# Editing an Antibody Fv Against a VOC Domain-Containing Protein

The target is a VOC domain-containing protein from Bacteria candidate phyla.

Target sequence: MKSNVAHIYLYVSDLKNSYGFYSKFLTFLDYRETVNKDWGFAFNNGGTSIWFEKARPGYVEKGYHRKRIGLNHLAFRVNSKEEVDKFYTEFLNANEIPTLYETPKPFPEYEEGYYAVYFEDPDRIKLEVAYYP

Starting Fv, numbered sequentially along each chain: VH: DVQLQESGPSLVKPSQTLSLTCSVTGDSISLRLWSWIRKFPGNRLEYMGYVDTRGDTYYNPSLKSRISITRDTSKNQYYLDLNSVTTEDTATYYCANLKNGYWGQGTLVTVSA VL: DIVLTQSPATLSVTPGNSVSLSCRASQSVLNVVHWYQQKSHESPRLLIKYASTRVSGIPSRFRGRGRGTRFRLSINSVETEDFGMYFCQQKYRNTYTFGGGTKLEIK

Every structure and outcome here is a computed prediction, with no laboratory measurement behind it.

## Step 1

The edit is light-chain K91R, in CDR-L3, where the lysine's backbone hydrogen-bonds to target N93. The variant is predicted to bind more tightly and becomes the parent sequence. Arginine keeps both the positive charge and the backbone bond, so the contacts do not explain the gain.

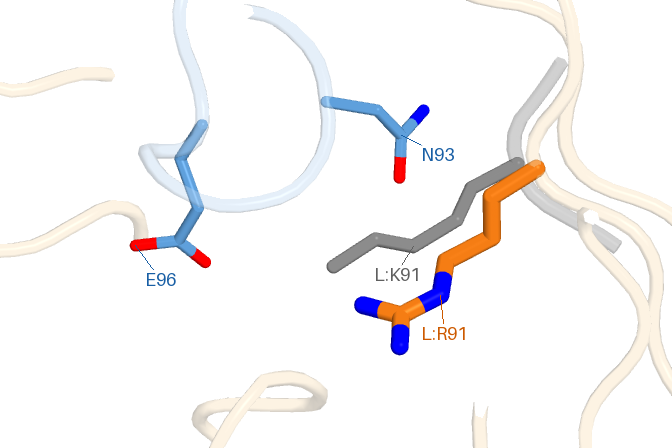
Light-chain K91R near target N93 and E96, with the old side chain gray, the new one orange and target residues blue. Throughout, dashed lines are the polar contacts of just the one model drawn; the text counts only contacts that most of the models share.

## Step 2

This step makes heavy-chain R54H + G101D. In CDR-H2, R54 forms a salt bridge with target E120 and bonds to the target D121 backbone, but lies near the like-charged target R124. G101, in CDR-H3, has no lasting contact.

Predicted binding is improved, and both edits join the parent sequence. H54 gives up the salt bridge, keeps the D121 bond, packs against target P122 and R124, and bonds to R124 through its own backbone. D101 makes no stable contact. Relief of charge repulsion may help, although neither edit is tested alone.

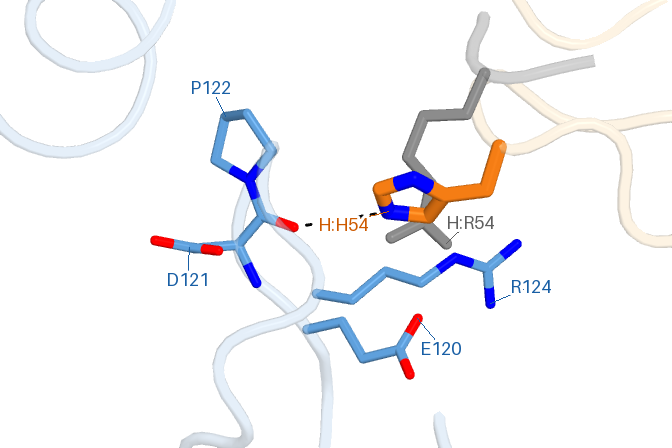
Heavy-chain R54H beside target E120, D121, P122 and R124.

## Step 3

Heavy-chain D52M + light-chain L30R changes two separate sites. D52, in CDR-H2, rests on target loop residue P98, and L30, in CDR-L1, lies against target helix residues D85 and T89.

The pair is predicted to be very damaging. M52 still touches P98, and R30 gains a salt bridge to D85 and a hydrogen bond to target Y115. However, heavy-chain H54 loses target D121 and P122. The new polar contacts may come at the cost of fit elsewhere.

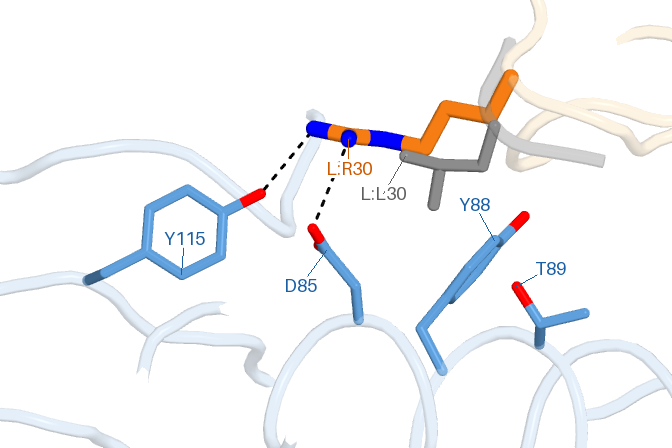
Light-chain L30R with target D85, Y88, T89 and Y115.

## Step 4

In heavy-chain L98F + light-chain Y92K, the CDR-H3 leucine only grazes target E96, while the CDR-L3 tyrosine packs against target Y88.

Predicted binding is sharply reduced. F98 finds no steady partner. K92 reaches target P104 and bonds to Y88 through its backbone, but no longer packs on that ring, and light-chain R93 loses its own bond to Y88. Lost aromatic packing is one plausible cause.

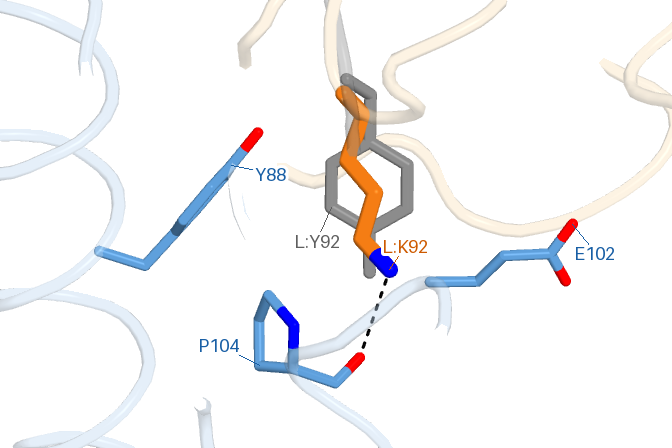
Light-chain Y92K near target Y88, E102 and P104.

## Step 5

Light-chain R93M replaces a CDR-L3 arginine that lies along target E102, T103 and P104 and hydrogen-bonds to the backbone at E102 and P104. Its own backbone bonds to target Y88.

This variant is predicted to bind more weakly. Methionine preserves the packing and the Y88 bond but loses both loop bonds, and light-chain N94 lets go of target T99. A nonpolar chain of similar length apparently cannot replace arginine's hydrogen-bond donors.

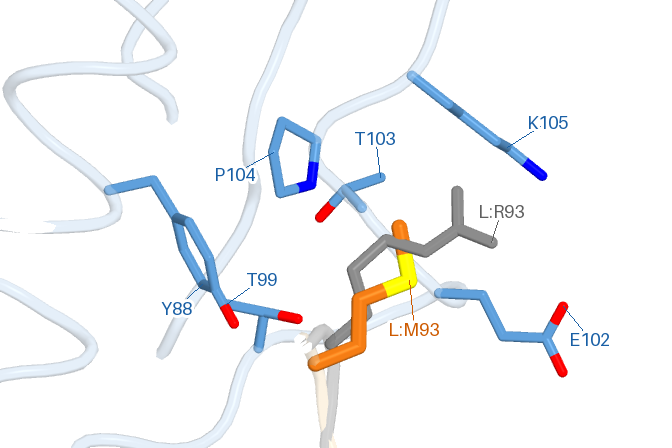
Light-chain R93M with target Y88, T99 and E102 to K105.

## Step 6

Heavy-chain L98P + light-chain Y92F revisits the leucine brushing target E96 and the tyrosine against target Y88.

Together the edits are predicted to be harmful. F92 maintains the Y88 packing, whereas P98 of the heavy chain has no stable contact and neighboring K99 loses its backbone bond to E96. Proline may distort CDR-H3, but the two effects cannot be separated.

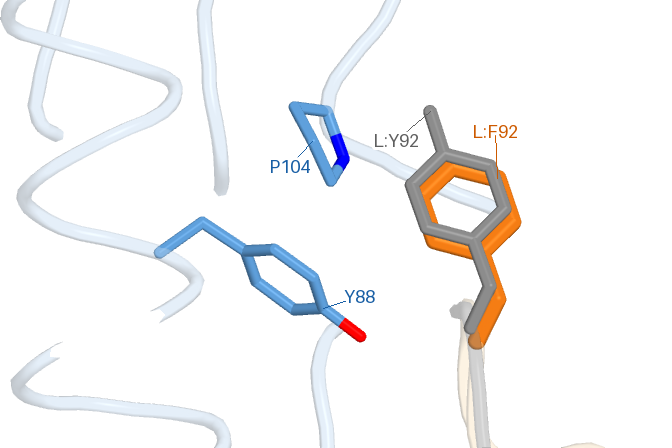
Light-chain Y92F beside target Y88 and P104.

## Step 7

Light-chain R93F puts an aromatic ring in place of the arginine that contacts target Y88 and E102 to P104.

Predicted binding is greatly reduced. F93 makes only glancing contact with Y88 and E102, losing both the hydrogen bonds and the close packing. A rigid ring probably cannot follow the loop as a flexible chain does.

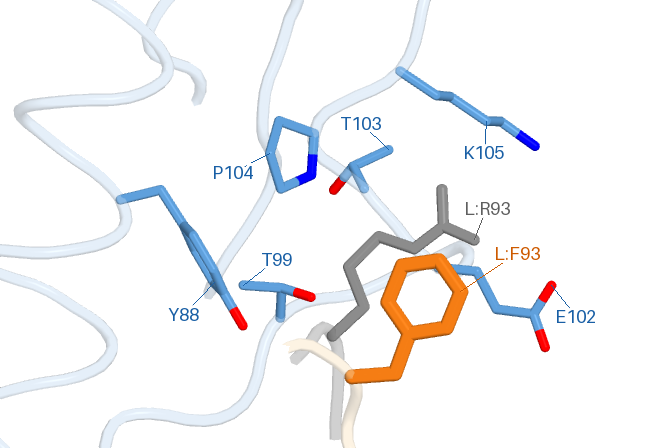
Light-chain R93F with target Y88, T99 and E102 to K105.

## Step 8

Heavy-chain L33I alters a CDR-H1 leucine that packs against target E96.

The edit is predicted to be damaging. I33 touches both E96 and target P98, but heavy-chain Y50 loses its packing on P98, and heavy-chain H54 and K99 lose bonds to target D121 and E96, respectively. Branching closer to the backbone may shift the surrounding loops.

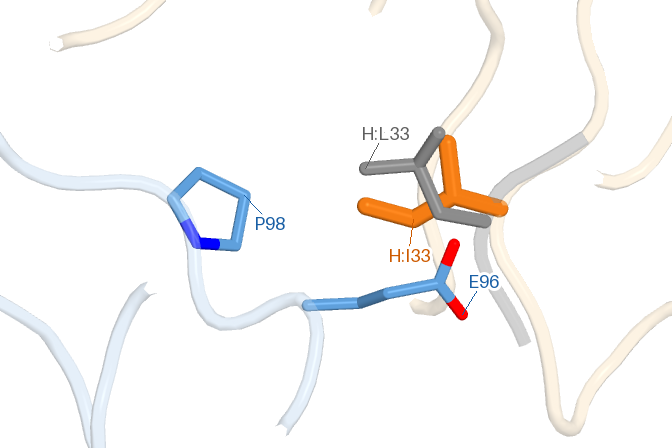
Heavy-chain L33I next to target E96 and P98.

## Step 9

Heavy-chain Y50H + light-chain Y92Q replaces two tyrosines, one in CDR-H2 against target P98 and the other against target Y88.

The variant is predicted to bind much more weakly. Q92 still packs on Y88 and adds a backbone bond to it, but H50 has no steady contact. Heavy-chain D52 also leaves P98, and heavy-chain N97 and K99 lose their bonds to target E96. The smaller side chains may leave the interface poorly supported.

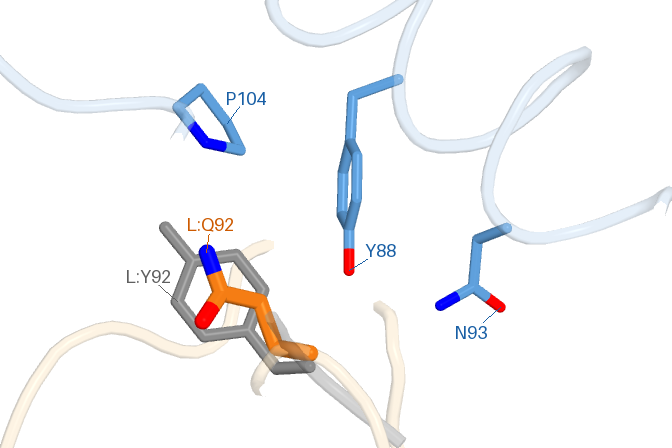
Light-chain Y92Q near target Y88, N93 and P104.

## Step 10

The edits are heavy-chain H54I + light-chain R93Q. H54 contacts target D121, P122 and R124, while R93 holds target Y88 and the E102 to P104 loop.

Predicted binding is reduced. I54 retains only R124, its nonpolar side chain being unable to bond to D121. Q93 keeps arginine's hydrogen bonds but no longer packs on P104. Either loss could account for the decline.

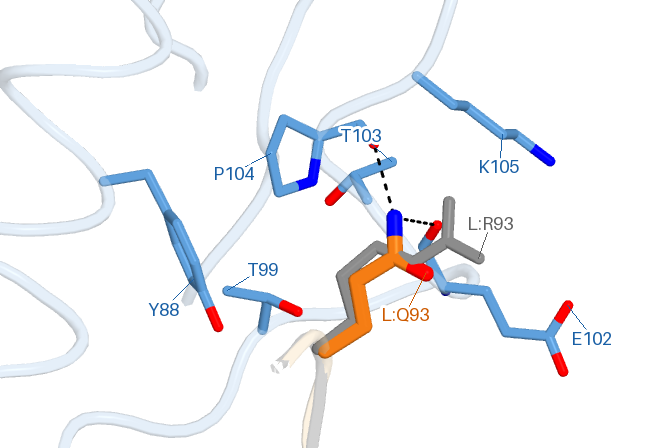
Light-chain R93Q with target Y88, T99 and E102 to K105.

## Step 11

Light-chain Y50N shortens a CDR-L2 residue that packs against target N93 and hydrogen-bonds to it and to the target A94 backbone.

Predicted binding is essentially unchanged, and the parent sequence keeps its tyrosine. N50 has no lasting contact, but heavy-chain K99 engages target N95 and light-chain V32 meets target T89. These contacts may compensate.

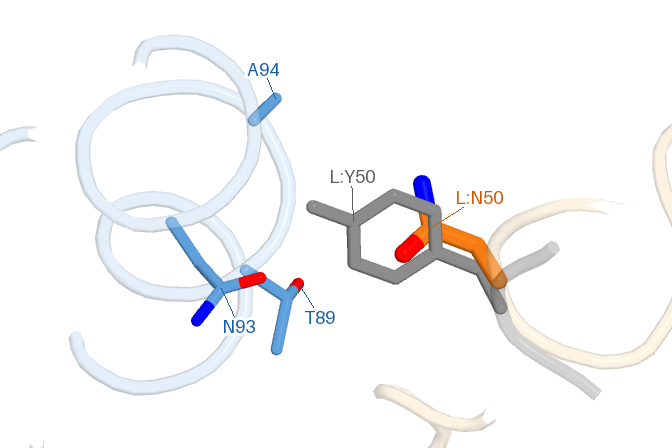
Light-chain Y50N near target T89, N93 and A94.

## Step 12

Heavy-chain L33F + D52F introduces two rings where leucine touches target E96 and aspartate touches target P98.

The combination is predicted to be harmful. Both rings pack on P98, and F33 retains E96, but heavy-chain Y50 loses P98 and heavy-chain H54 loses target D121 and P122. The extra bulk may displace existing contacts.

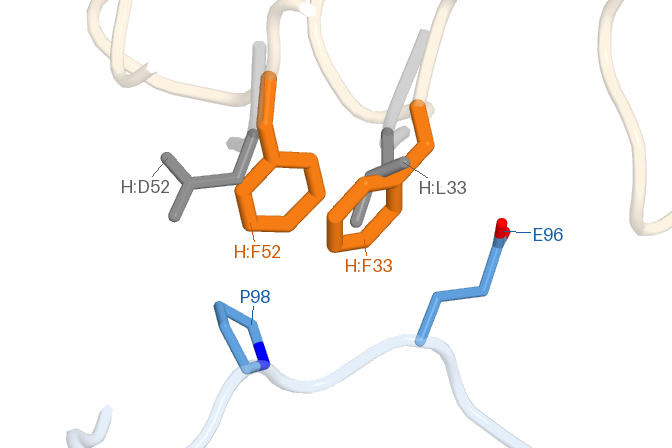
Heavy-chain L33F + D52F against target E96 and P98.

## Step 13

Next comes heavy-chain K99P + light-chain Y92E. K99, in CDR-H3, packs on target E96 and bonds to it through its backbone, while Y92 rests on target Y88.

A large reduction in binding is predicted. The proline still touches E96 but has no backbone NH to donate, and E92 scarcely reaches Y88. Both edits also make the binder more negative near acidic target residues, which may add to the cost.

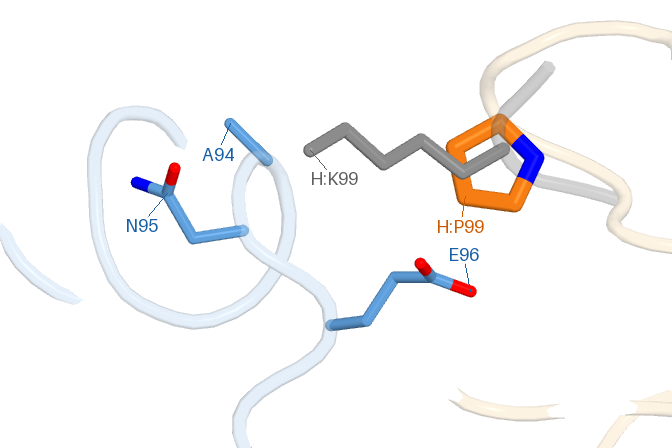
Heavy-chain K99P beside target A94, N95 and E96.

## Step 14

Light-chain Y92W + R93N changes the adjacent residues that contact target Y88 and, through R93, target E102 to P104.

This design is predicted to bind more weakly. W92 packs on both Y88 and P104 and adds a backbone bond to Y88, but the new asparagine loses the loop and only skims Y88. It is probably too short, and any benefit of the larger ring does not make up the difference.

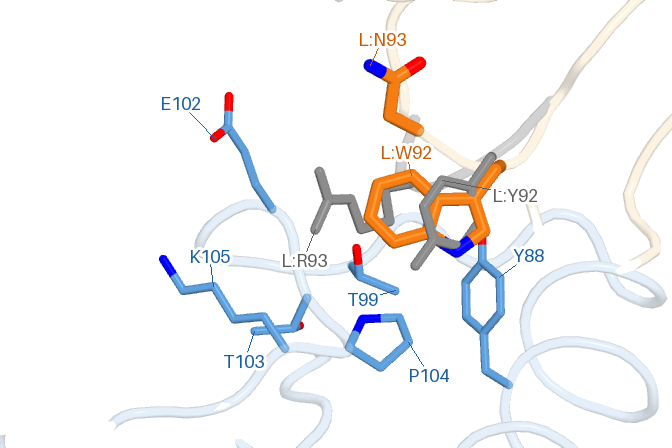
Light-chain Y92W + R93N with target Y88, T99 and E102 to K105.

## Step 15

Heavy-chain D56N + light-chain L30V edits a CDR-H2 aspartate, salt-bridged to target R124 though close to the like-charged target E120, and the leucine lying on target D85 and T89.

The pair is predicted to be strongly damaging. Neutral N56 and shorter V30 hardly touch their partners, and heavy-chain H54 loses its target D121 bond and R124 packing. Lost charge pairing and reduced reach may both contribute.

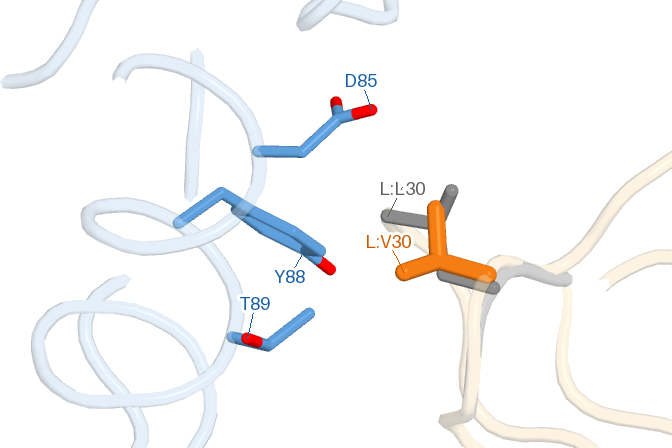
Light-chain L30V near target D85, Y88 and T89.

## Step 16

Light-chain Y92F + Y96R changes two CDR-L3 tyrosines. Y92 packs against target Y88, and Y96 has no steady target contact.

The edits are predicted to be advantageous, and both enter the parent sequence. F92 spans Y88 and target P104, taking over the P104 packing from light-chain R93. R96 makes no stable contact, though its charge might suit the acidic surface. Since Y92F also appears in the unfavorable pair of step 6 and is never tested alone, the credit stays with the combination.

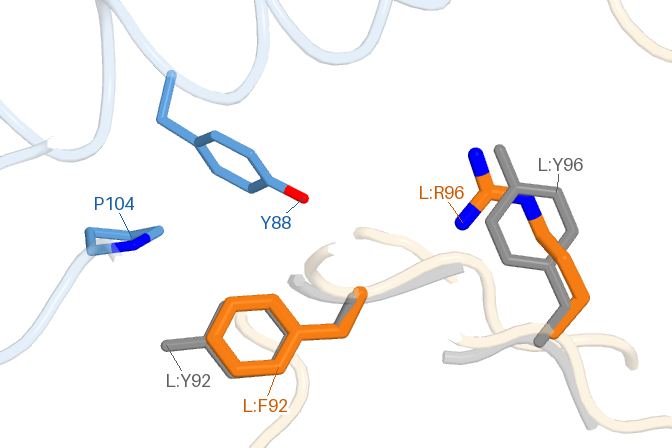
Light-chain Y92F + Y96R, with target Y88 and P104.

## Step 17

Heavy-chain H54N + light-chain R93L replaces the histidine at target D121, P122 and R124 and the arginine bonded to target Y88, E102 and P104.

Predicted binding is severely reduced, and the parent sequence stands. No reliable bound arrangement emerges, so contacts cannot be assigned. Leucine's side chain cannot hydrogen-bond to the loop, consistent with steps 5 and 7, but H54N may share responsibility.

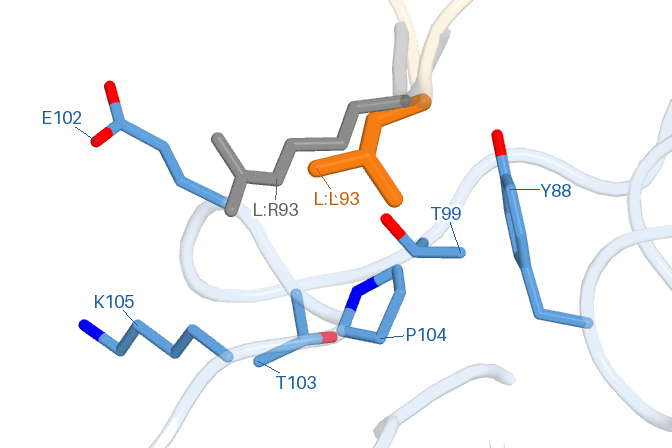
Light-chain R93L laid onto the parent's pose, with target Y88, T99 and E102 to K105.

## The resulting design

The best design comes from step 16 and carries heavy-chain R54H + G101D and light-chain K91R + Y92F + Y96R. It is predicted to bind much more tightly than the starting Fv, with a confidently modelled interface.

Its sequence: VH: DVQLQESGPSLVKPSQTLSLTCSVTGDSISLRLWSWIRKFPGNRLEYMGYVDTHGDTYYNPSLKSRISITRDTSKNQYYLDLNSVTTEDTATYYCANLKNDYWGQGTLVTVSA VL: DIVLTQSPATLSVTPGNSVSLSCRASQSVLNVVHWYQQKSHESPRLLIKYASTRVSGIPSRFRGRGRGTRFRLSINSVETEDFGMYFCQQRFRNTRTFGGGTKLEIK

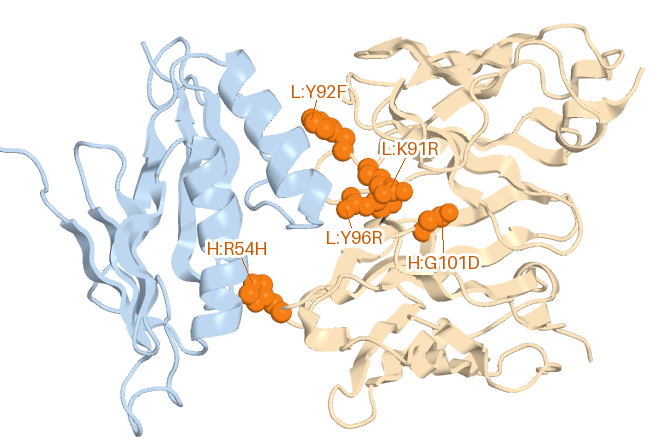
The final complex, with the target pale blue, the binder pale orange and side chains that differ from the start as orange spheres.

## What this target wants from a binder

On the light chain, the predictions favor a long hydrogen-bond donor at position 93 to follow the target's E102 to P104 backbone. Every variant lacking this arginine fares worse, including the single edits to methionine and phenylalanine. Paired edits suggest an aromatic ring at light-chain 92 against target Y88, and leucine at light-chain 30 against target D85 and T89. Arginine is preferred to lysine at light-chain 91, while light-chain 50 tolerates asparagine.

On the heavy chain, the favored arrangement places H54 and an acidic residue at 56 beside target D121 to R124, although both assignments rest on paired edits. Around target E96 and P98, it keeps heavy-chain L33, D52, N97 and K99, with leucine preferred to isoleucine at 33. Heavy-chain D101 and light-chain R96 accompany predicted gains without steady target contact.

The predictions argue against nonpolar or short side chains at light-chain 93 and, less directly, against charges at light-chain 92, prolines at heavy-chain 98 or 99, and extra bulk around target P98. A new contact is a poor guide when established ones are lost along with it.